# Sequence changes in a nanobody designed against a DUF2442 domain-containing protein

The target was a DUF2442 domain-containing protein from Gammaproteobacteria.

Target sequence: MVITVKAAKYLENYRLSLVFDSGESGHVDLQDLVFKYDAASPLRDINYFKTFRLDEWATVIWDCGFDVSPETLYERATGKRVNWLQ

Starting nanobody, numbered sequentially along the chain: QVQLQESGGGLVQPGGSLRLSCAASGFTVSKAVMGWFRQAPGKEREFVAASSWRRGRINYADSVKGRFTISTDNAKNTVYLQMNSLNSGDTAVYYCAAILGVDFSDLRGPPYDYWGQGTQVTVSS

The predicted pose of the binder on its target:
């Protein structure tokens, strides 16, 4: 099963509200990822964090070159596991 | 659980070739950032090569460009490192590594989350 993000909205801090093509929805907190990687350091500025986009593969992306996969977003937003072996 | 298992290391003469394999379980290599690193005794672990699931991007360390090729076999969920024209400077333990769930425009810099136990490559005269 391929999981795609249908919509994403900024909530607060490093959190997003997401809707998936399954019809499921949830909130995700990305703070740990934003601070884990030097490549994500521009995102530590909340105004820059808000500039996220969905690309044509339904991935949440930022211009600095850091991306978060729809599978990660789904697992964090819903608490359900994705079968990574598909 | 995520596991990475390297194989294919060994003793090889200068100028020779060797192909390393990294069998992955617990995730699909085509959805991950997959990398190869190496560490010679007394030296820091260094980047060798990596590929990205999202963009098909491949990065090589300057020291191996033109000699090493990273590739995947999705049916076997395995990543390969083809090493040609080997020299004594390539002697090291080679590690397979992975990042899940995120991607980067530059694959050389991020800390990789999952690591194999390594396979020894020795180039001897």
């Amino acid at each position: 099963m391929v999981i795609t993000v249908k919509a994403a909205k900024y909530l607060e801090n490093y959190r997003l509200s997401l809707v998936f093509d399954s019809g499921e929805s949830g909130h995700v907190d990305l703070q740990d990822l934003v601070f884990k990687y030097d490549a994500a350091s521009p995102l530590r500025d909340i105004n820059y964090f808000k500039t996220f986009r969905l690309d044509e593969w339904a991935t949440v992306i930022w211009d600095c070159g850091f991306d978060v996969s729809p599978e990660t977003l789904y697992e964090r937003a819903t608490g359900k596991r994705v079968n990574w072996l598909q | 659980q995520v596991q990475l298992q390297e194989s294919g290391g060994g003793l090889v003469q200068p100028g020779g070739s060797l192909r390393l394999s990294c069998a992955a379980s617990g995730f699909t290599v085509s959805k991950a950032v997959m990398g190869w690193f190496r560490q010679a005794p007394g030296k820091e672990r260094e980047f060798v090569a990596a590929s990205s699931w999202r963009r098909g991007r491949i990065n090589y360390a300057d020291s191996v460009k033109g000699r090493f090729t990273i590739s995947t076999d999705n049916a076997k969920n395995t990543v390969y490192l083809q090493m040609n024209s080997l020299n004594s400077g390539d002697t090291a333990v080679y590690y397979c590594a992975a990042i899940l769930g995120v991607d980067f425009s530059d694959l050389r810099g991020p800390p990789y989350d999952y690591w194999g136990q390594g396979t020894q490559v020795t180039v001897s005269s």

All structures and rankings here came from computational predictions of the interface, with no affinity measured.

## F104→E

The first trial changed nanobody F104, in CDR3, which lay against target Y37, A39 and F66. The variant ranked far lower than the starting design and was discarded. It could not be placed reliably on the target, probably because a charged carboxylate is costly to bury among nonpolar groups.

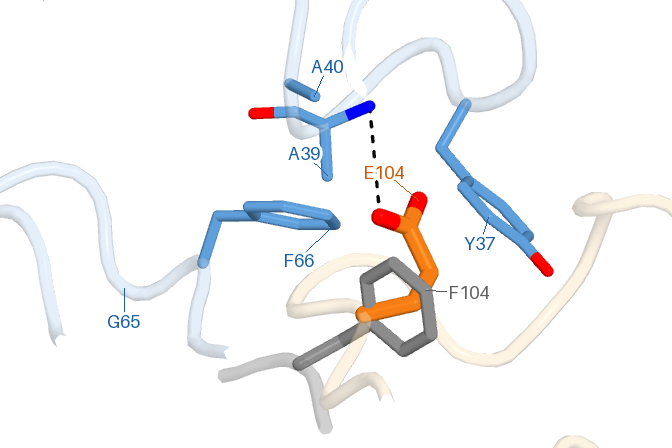
F104→E near target Y37, A39 and F66, with the old side chain gray, the new one orange and target residues blue. Dashes in these pictures mark polar contacts in a single prediction; the discussion ignores those that don't recur across predictions.

## R54→E + G101→F + F104→I

In CDR2, R54 formed salt bridges with target D55 and D67. In CDR3, the G101 backbone hydrogen-bonded to target S69 and T72, while F104 covered the nonpolar patch. Replacing all three gave a far lower rank, and the starting design remained the parent sequence, the best so far. No dependable pose emerged. Charge repulsion at 54 and crowding at 101 were plausible but inseparable causes.

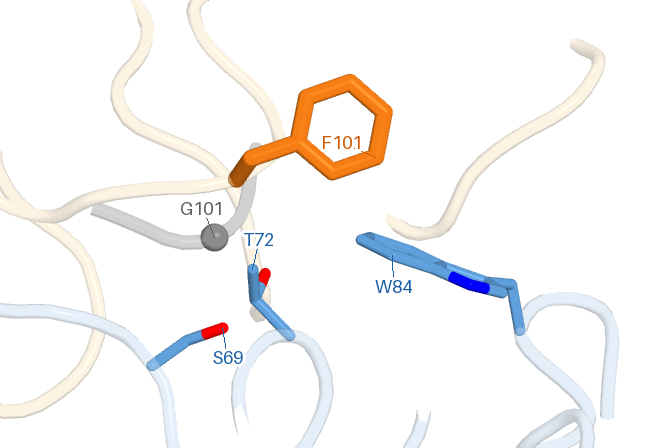
G101→F beside target S69, T72 and W84.

## V102→P

CDR3 residue V102 nestled among target L33, Y37, F66 and V68. With proline there, the design ranked lower and was dropped. P102 no longer reached V68, and neighboring G101 lost a hydrogen bond to target S69, suggesting that the rigid ring disturbed the loop's fit.

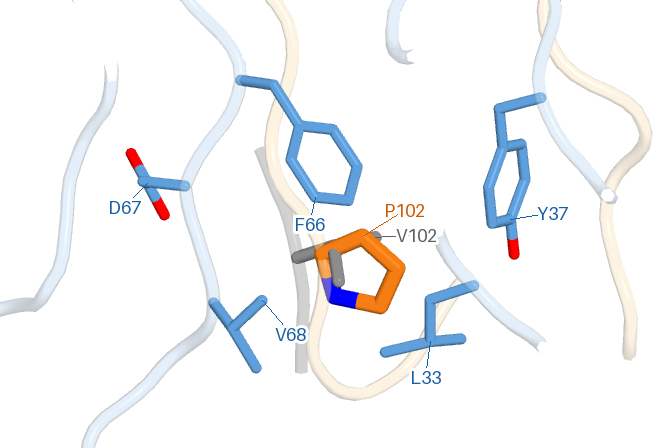
V102→P among target L33, Y37, F66 and V68.

## K31→N + W53→V + F104→Y

K31 in CDR1 paired with target E71, W53 in CDR2 rested on target S69, and F104 met target Y37, A39 and F66. This combination fell far below the parent sequence and was rejected. Its placement was uncertain, so the lost charge, the smaller side chain and the added hydroxyl all remained possible causes.

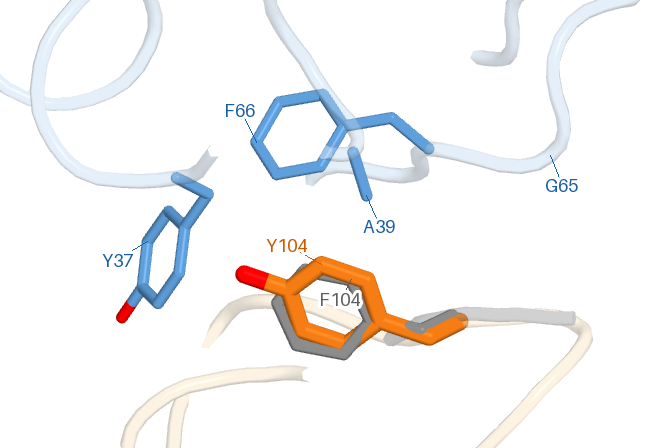
F104→Y laid onto the earlier pose, near target Y37, A39 and F66.

## G26→F + F104→L + S105→Y

G26 in CDR1 only grazed target W84 and L85. F104 occupied the nonpolar patch, and S105 shared a backbone hydrogen bond with target G65. The variant ranked higher and became the parent sequence.

L104 kept the same partners, Y105 traded the hydrogen bond for contact with target A39, and F26 merely brushed W84. Elsewhere, nanobody R55 gained a hydrogen bond to the target W62 backbone and I99 reached target Y37, although V102 lost target V68. Leucine may have fitted the patch more comfortably, but no change was isolated.

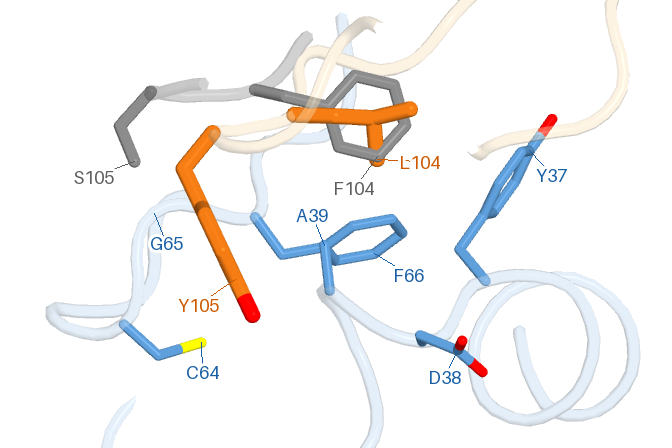
F104→L + S105→Y near target Y37, A39, G65 and F66.

## F26→L + T28→E + V102→T

In CDR1, F26 skimmed target W84 and T28 hydrogen-bonded to its backbone, while V102 contacted target L33, Y37 and F66. The trial ranked far lower and was abandoned. No credible complex was predicted. Threonine's hydroxyl may have been unsuited to valine's nonpolar surroundings, though the CDR1 changes could also have contributed.

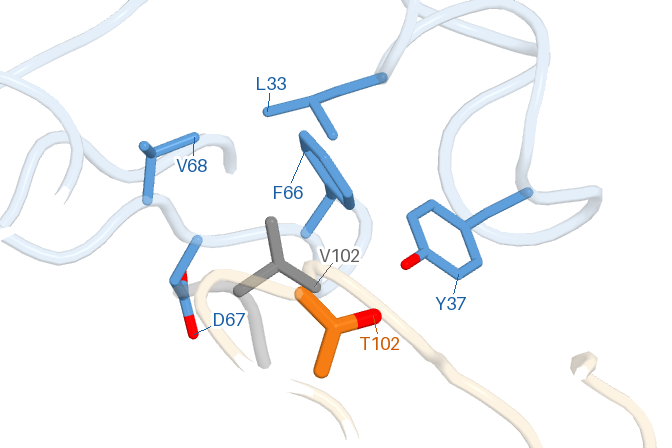
V102→T laid onto the earlier pose, among target L33, Y37 and F66.

## F27→L

CDR1 residue F27 made only marginal contact with target W84. Leucine ranked lower, so phenylalanine stayed. L27 was similarly peripheral, grazing target L85, and the contacts did not explain the decline.

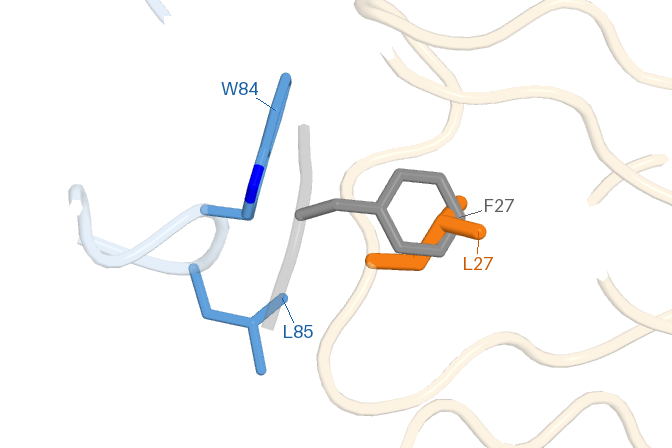
F27→L near target W84 and L85.

## Y105→S

Nanobody Y105 leaned on target A39, and this trial returned it to serine. The reversion ranked higher and was adopted, leaving G26→F + F104→L as the parent sequence's only changes. S105 settled against target G65 and recovered the backbone hydrogen bond, although V102 lost touch with target L33. A small side chain probably let the backbones approach, and the earlier gain had apparently come despite tyrosine.

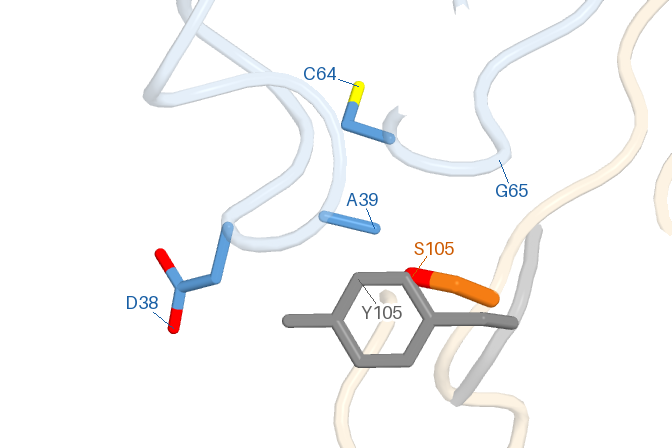
Y105→S beside target A39, C64 and G65.

## R54→H + D103→Y + S105→L

Nanobody R54 touched target D55, I61 and D67, forming a salt bridge with D55. D103 bonded to target D67 through the backbone despite their like charges, and S105 bonded to target G65. The variant ranked about level with the parent sequence, which was retained.

H54 hydrogen-bonded to both aspartates, and Y103 kept its backbone bond while reaching target T59 and S69. L105 lost the bond to G65. Relief of charge repulsion may have offset that loss.

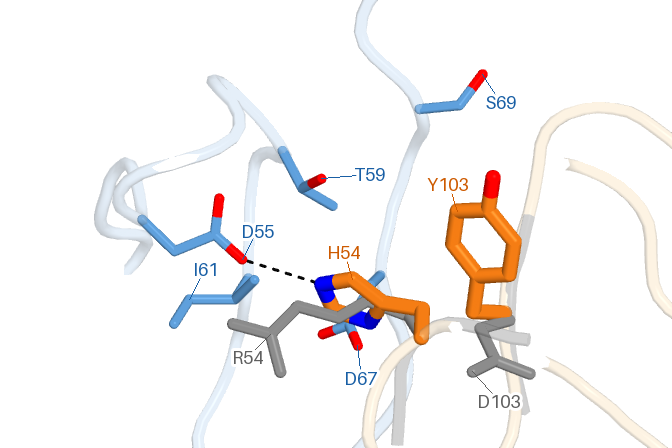
R54→H + D103→Y near target D55, T59, D67 and S69.

## F27→W + K31→I + L104→F

Nanobody F27 lay at the edge of target W84 and L85, K31 paired with target E71, and L104 covered the nonpolar patch. Together the changes ranked far lower and were set aside. W27 packed against W84 and F104 kept leucine's partners, but I31 made no lasting contact, and R54 lost its salt bridge to target D55. Loss of the K31 charge pair was one plausible contributor.

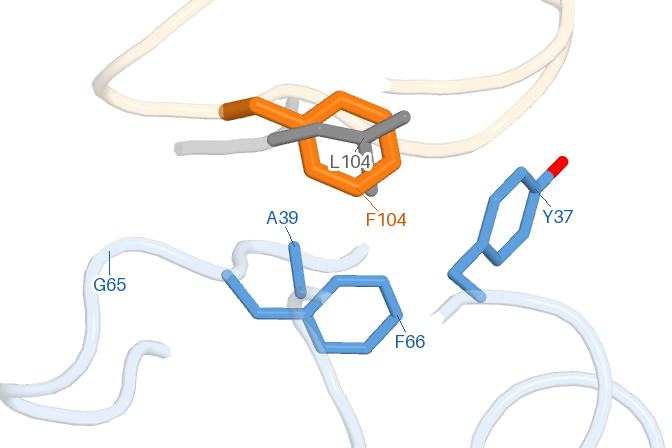
L104→F against target Y37, A39 and F66.

## R54→F

Here R54, with its salt bridge to target D55, was changed alone. The rank was essentially unchanged, and arginine was kept. F54 lay against target T59, I61 and D67, suggesting that packing could substitute for the charge pair.

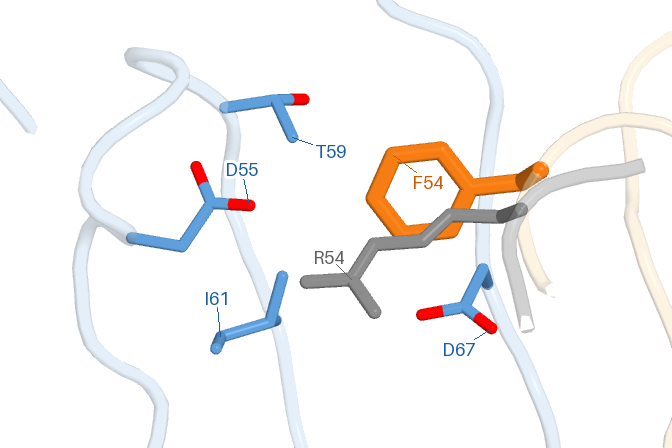
R54→F near target D55, T59, I61 and D67.

## F27→N + K31→V + P111→Y

This trial replaced peripheral F27, the E71-pairing K31, and P111, a CDR3 residue resting on target K36 and Y37. The result ranked far lower and was not carried forward. N27 and Y111 only brushed the target, V31 had no stable partner, and R54 separated from target D55 and D67. Weakened contacts across the loops may have acted together.

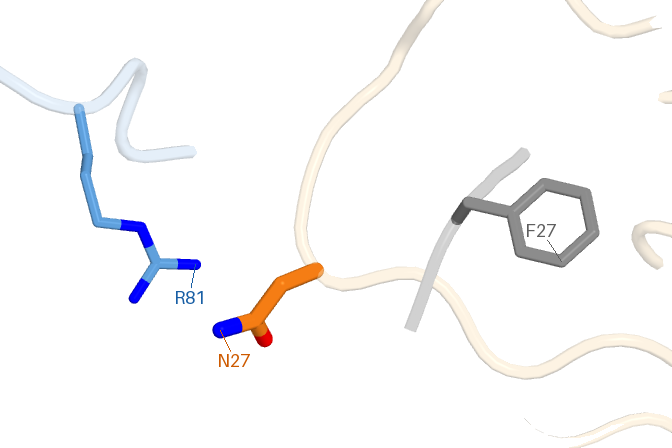
F27→N near target R81, with the old binder laid onto the new pose.

## R54→L

Leucine next replaced R54, which spanned target D55, I61 and D67. It ranked neither clearly higher nor lower, and the parent sequence stood. L54 contacted target T59 and D67, while S105 lost its bond to target G65. Position 54 again appeared not to need a positive charge.

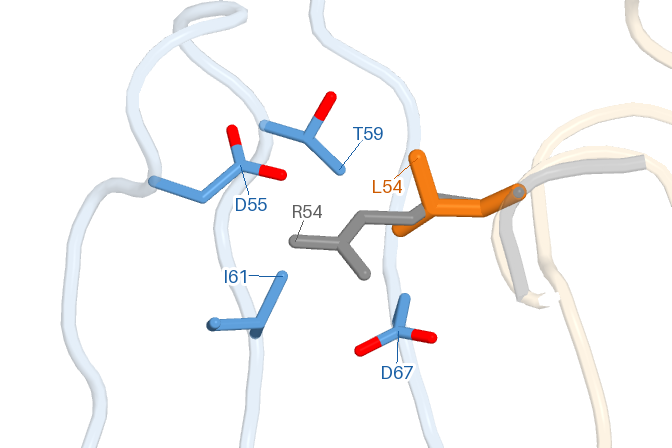
R54→L near target D55, T59 and D67.

## I99→L

I99, in CDR3, packed against target Y37. Its isomer leucine ranked lower and was rejected. L99 still touched Y37, but G101 lost its hydrogen bond to target T72, so the different branching may have shifted the loop.

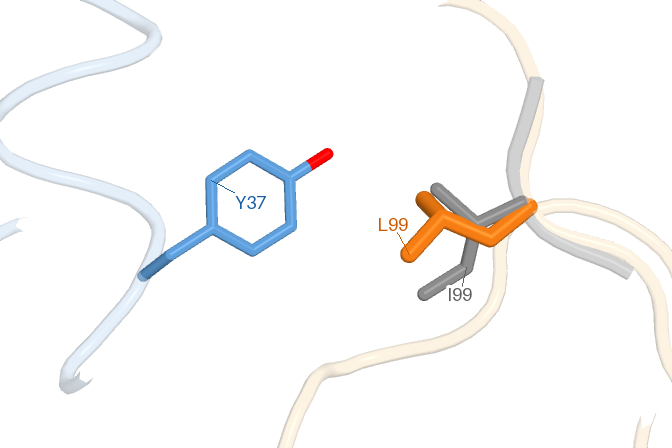
I99→L beside target Y37.

## S105→L

Nanobody S105, bonded through its backbone to target G65, was now changed alone. The design ranked lower, and serine remained. L105 touched G65 without that bond, G101 lost its bond to target T72, and L104 left target A39. As with tyrosine, extra bulk probably displaced the loop.

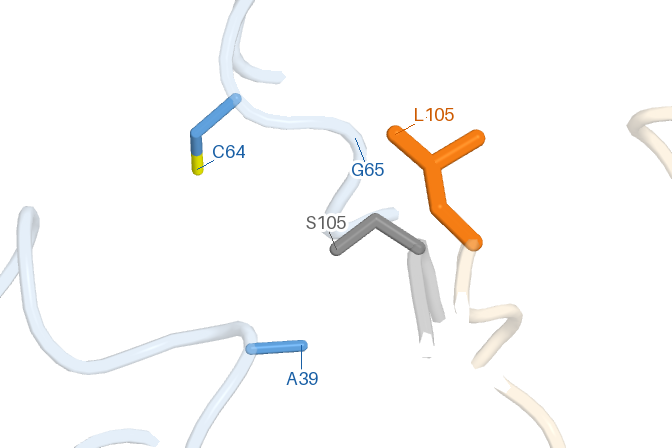
S105→L near target A39, C64 and G65.

## I99→K + G101→V + V102→G

Within CDR3, I99 contacted target Y37, G101 bonded to target S69 and T72, and V102 touched Y37 and target F66. Changing them together ranked far lower, leaving the parent sequence in place. The prediction gave no trustworthy pose. Added charge, crowding at 101 and an emptied pocket at 102 could each have been responsible.

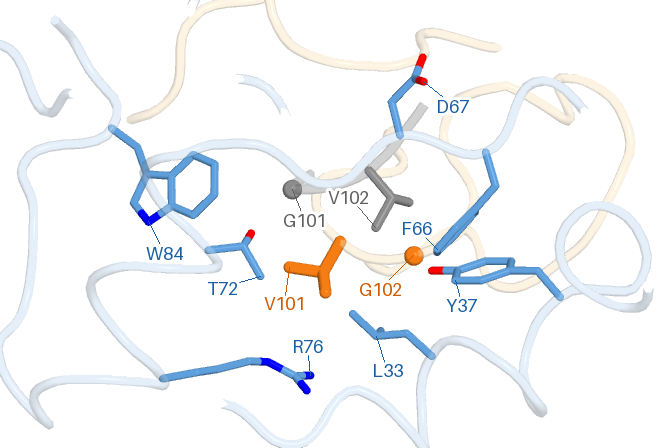
G101→V + V102→G laid onto the earlier pose, near target Y37, F66 and T72.

## F27→L + K31→L + G101→T

Nanobody F27 grazed target W84 and L85, K31 paired with target E71, and G101 bonded to target S69 and T72. This variant ranked lower and was discarded. L27 lost steady contact, and L31 met W84 in place of the salt bridge. T101 packed against target L33 and T72 but kept hydrogen bonds only to S69. The new packing seemingly did not repay these losses, though F27→L alone had already ranked lower in an earlier background.

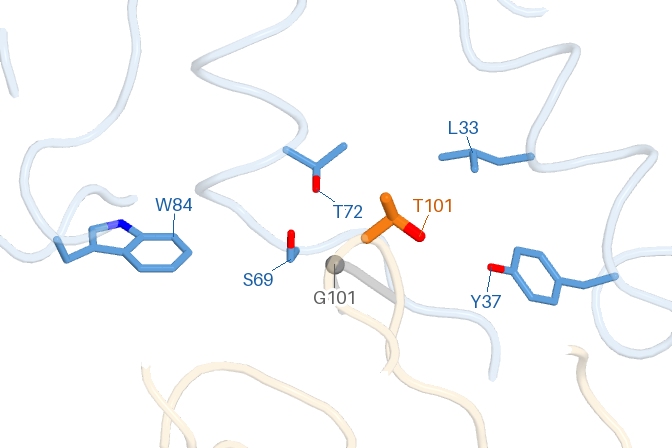
G101→T near target L33, S69 and T72.

## V102→I

In the parent sequence, V102 touched target Y37 and F66. Isoleucine ranked higher and was carried forward. I102 also reached target L33 and V68, so its extra carbon probably filled the hydrophobic pocket more completely. In CDR1, T28 gained a backbone hydrogen bond to target W84, and K31 packed against W84 and target E71.

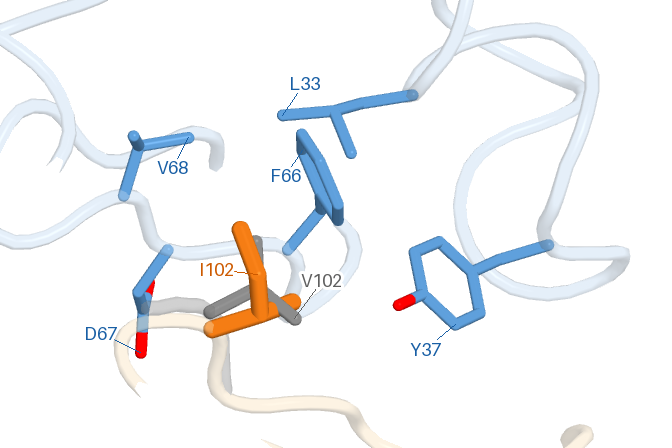
V102→I among target L33, Y37, F66 and V68.

## L100→V + D103→S + P110→R

In CDR3, L100 lay on target W84, D103 bonded to the target D67 backbone, and P110 rested on target Y37. The variant ranked far lower and was not kept. V100 and S103 preserved their contacts, whereas R110 found no steady partner. Losing proline's packing and rigidity was a plausible cause, but was not tested alone.

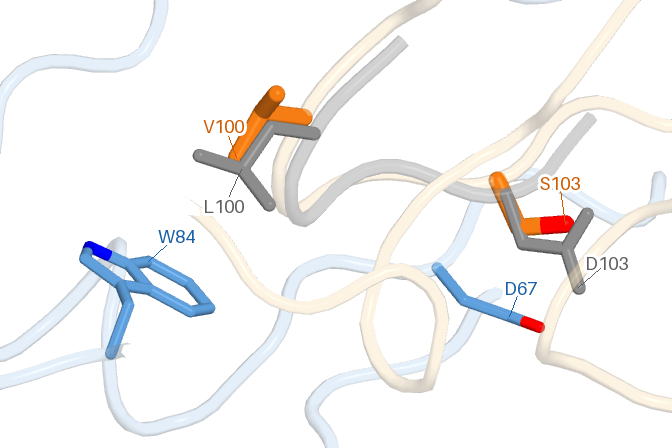
L100→V + D103→S near target W84 and D67.

## The resulting design and the target's preferences

The best design carried G26→F + V102→I + F104→L. It ranked far higher than the starting design, with a confidently predicted interface.

Final sequence: QVQLQESGGGLVQPGGSLRLSCAASFFTVSKAVMGWFRQAPGKEREFVAASSWRRGRINYADSVKGRFTISTDNAKNTVYLQMNSLNSGDTAVYYCAAILGIDLSDLRGPPYDYWGQGTQVTVSS

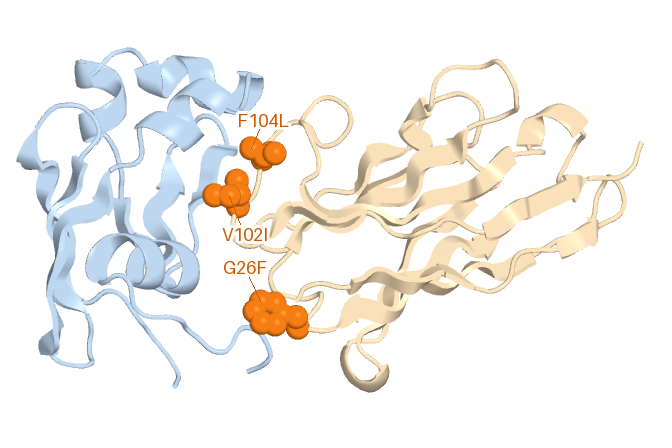
The final complex, with the target pale blue, the nanobody pale orange and side chains differing from the start as orange spheres.

The predictions favored aliphatic CDR3 side chains on the target's hydrophobic surface. Isoleucine at 102 suited target L33, Y37, F66 and V68, while I99, P110 and P111 surrounded Y37. Leucine at 104 covered Y37, A39 and F66, although its contribution was never separated from that of F26.

The favored designs also kept backbone hydrogen bonds from nanobody G101, D103 and S105 to target S69, D67 and G65, respectively, with small residues at 101 and 105. Nanobody K31, R55 and D113 supplied charges complementary to target E71, D67 and K36. Every variant lacking K31 ranked lower, though each carried other changes. Position 54 was tolerant, accepting phenylalanine or leucine for arginine.

The predictions argued against glutamate at 104, proline at 102, bulky residues at 105, and even the conservative substitution of leucine at 27 or 99.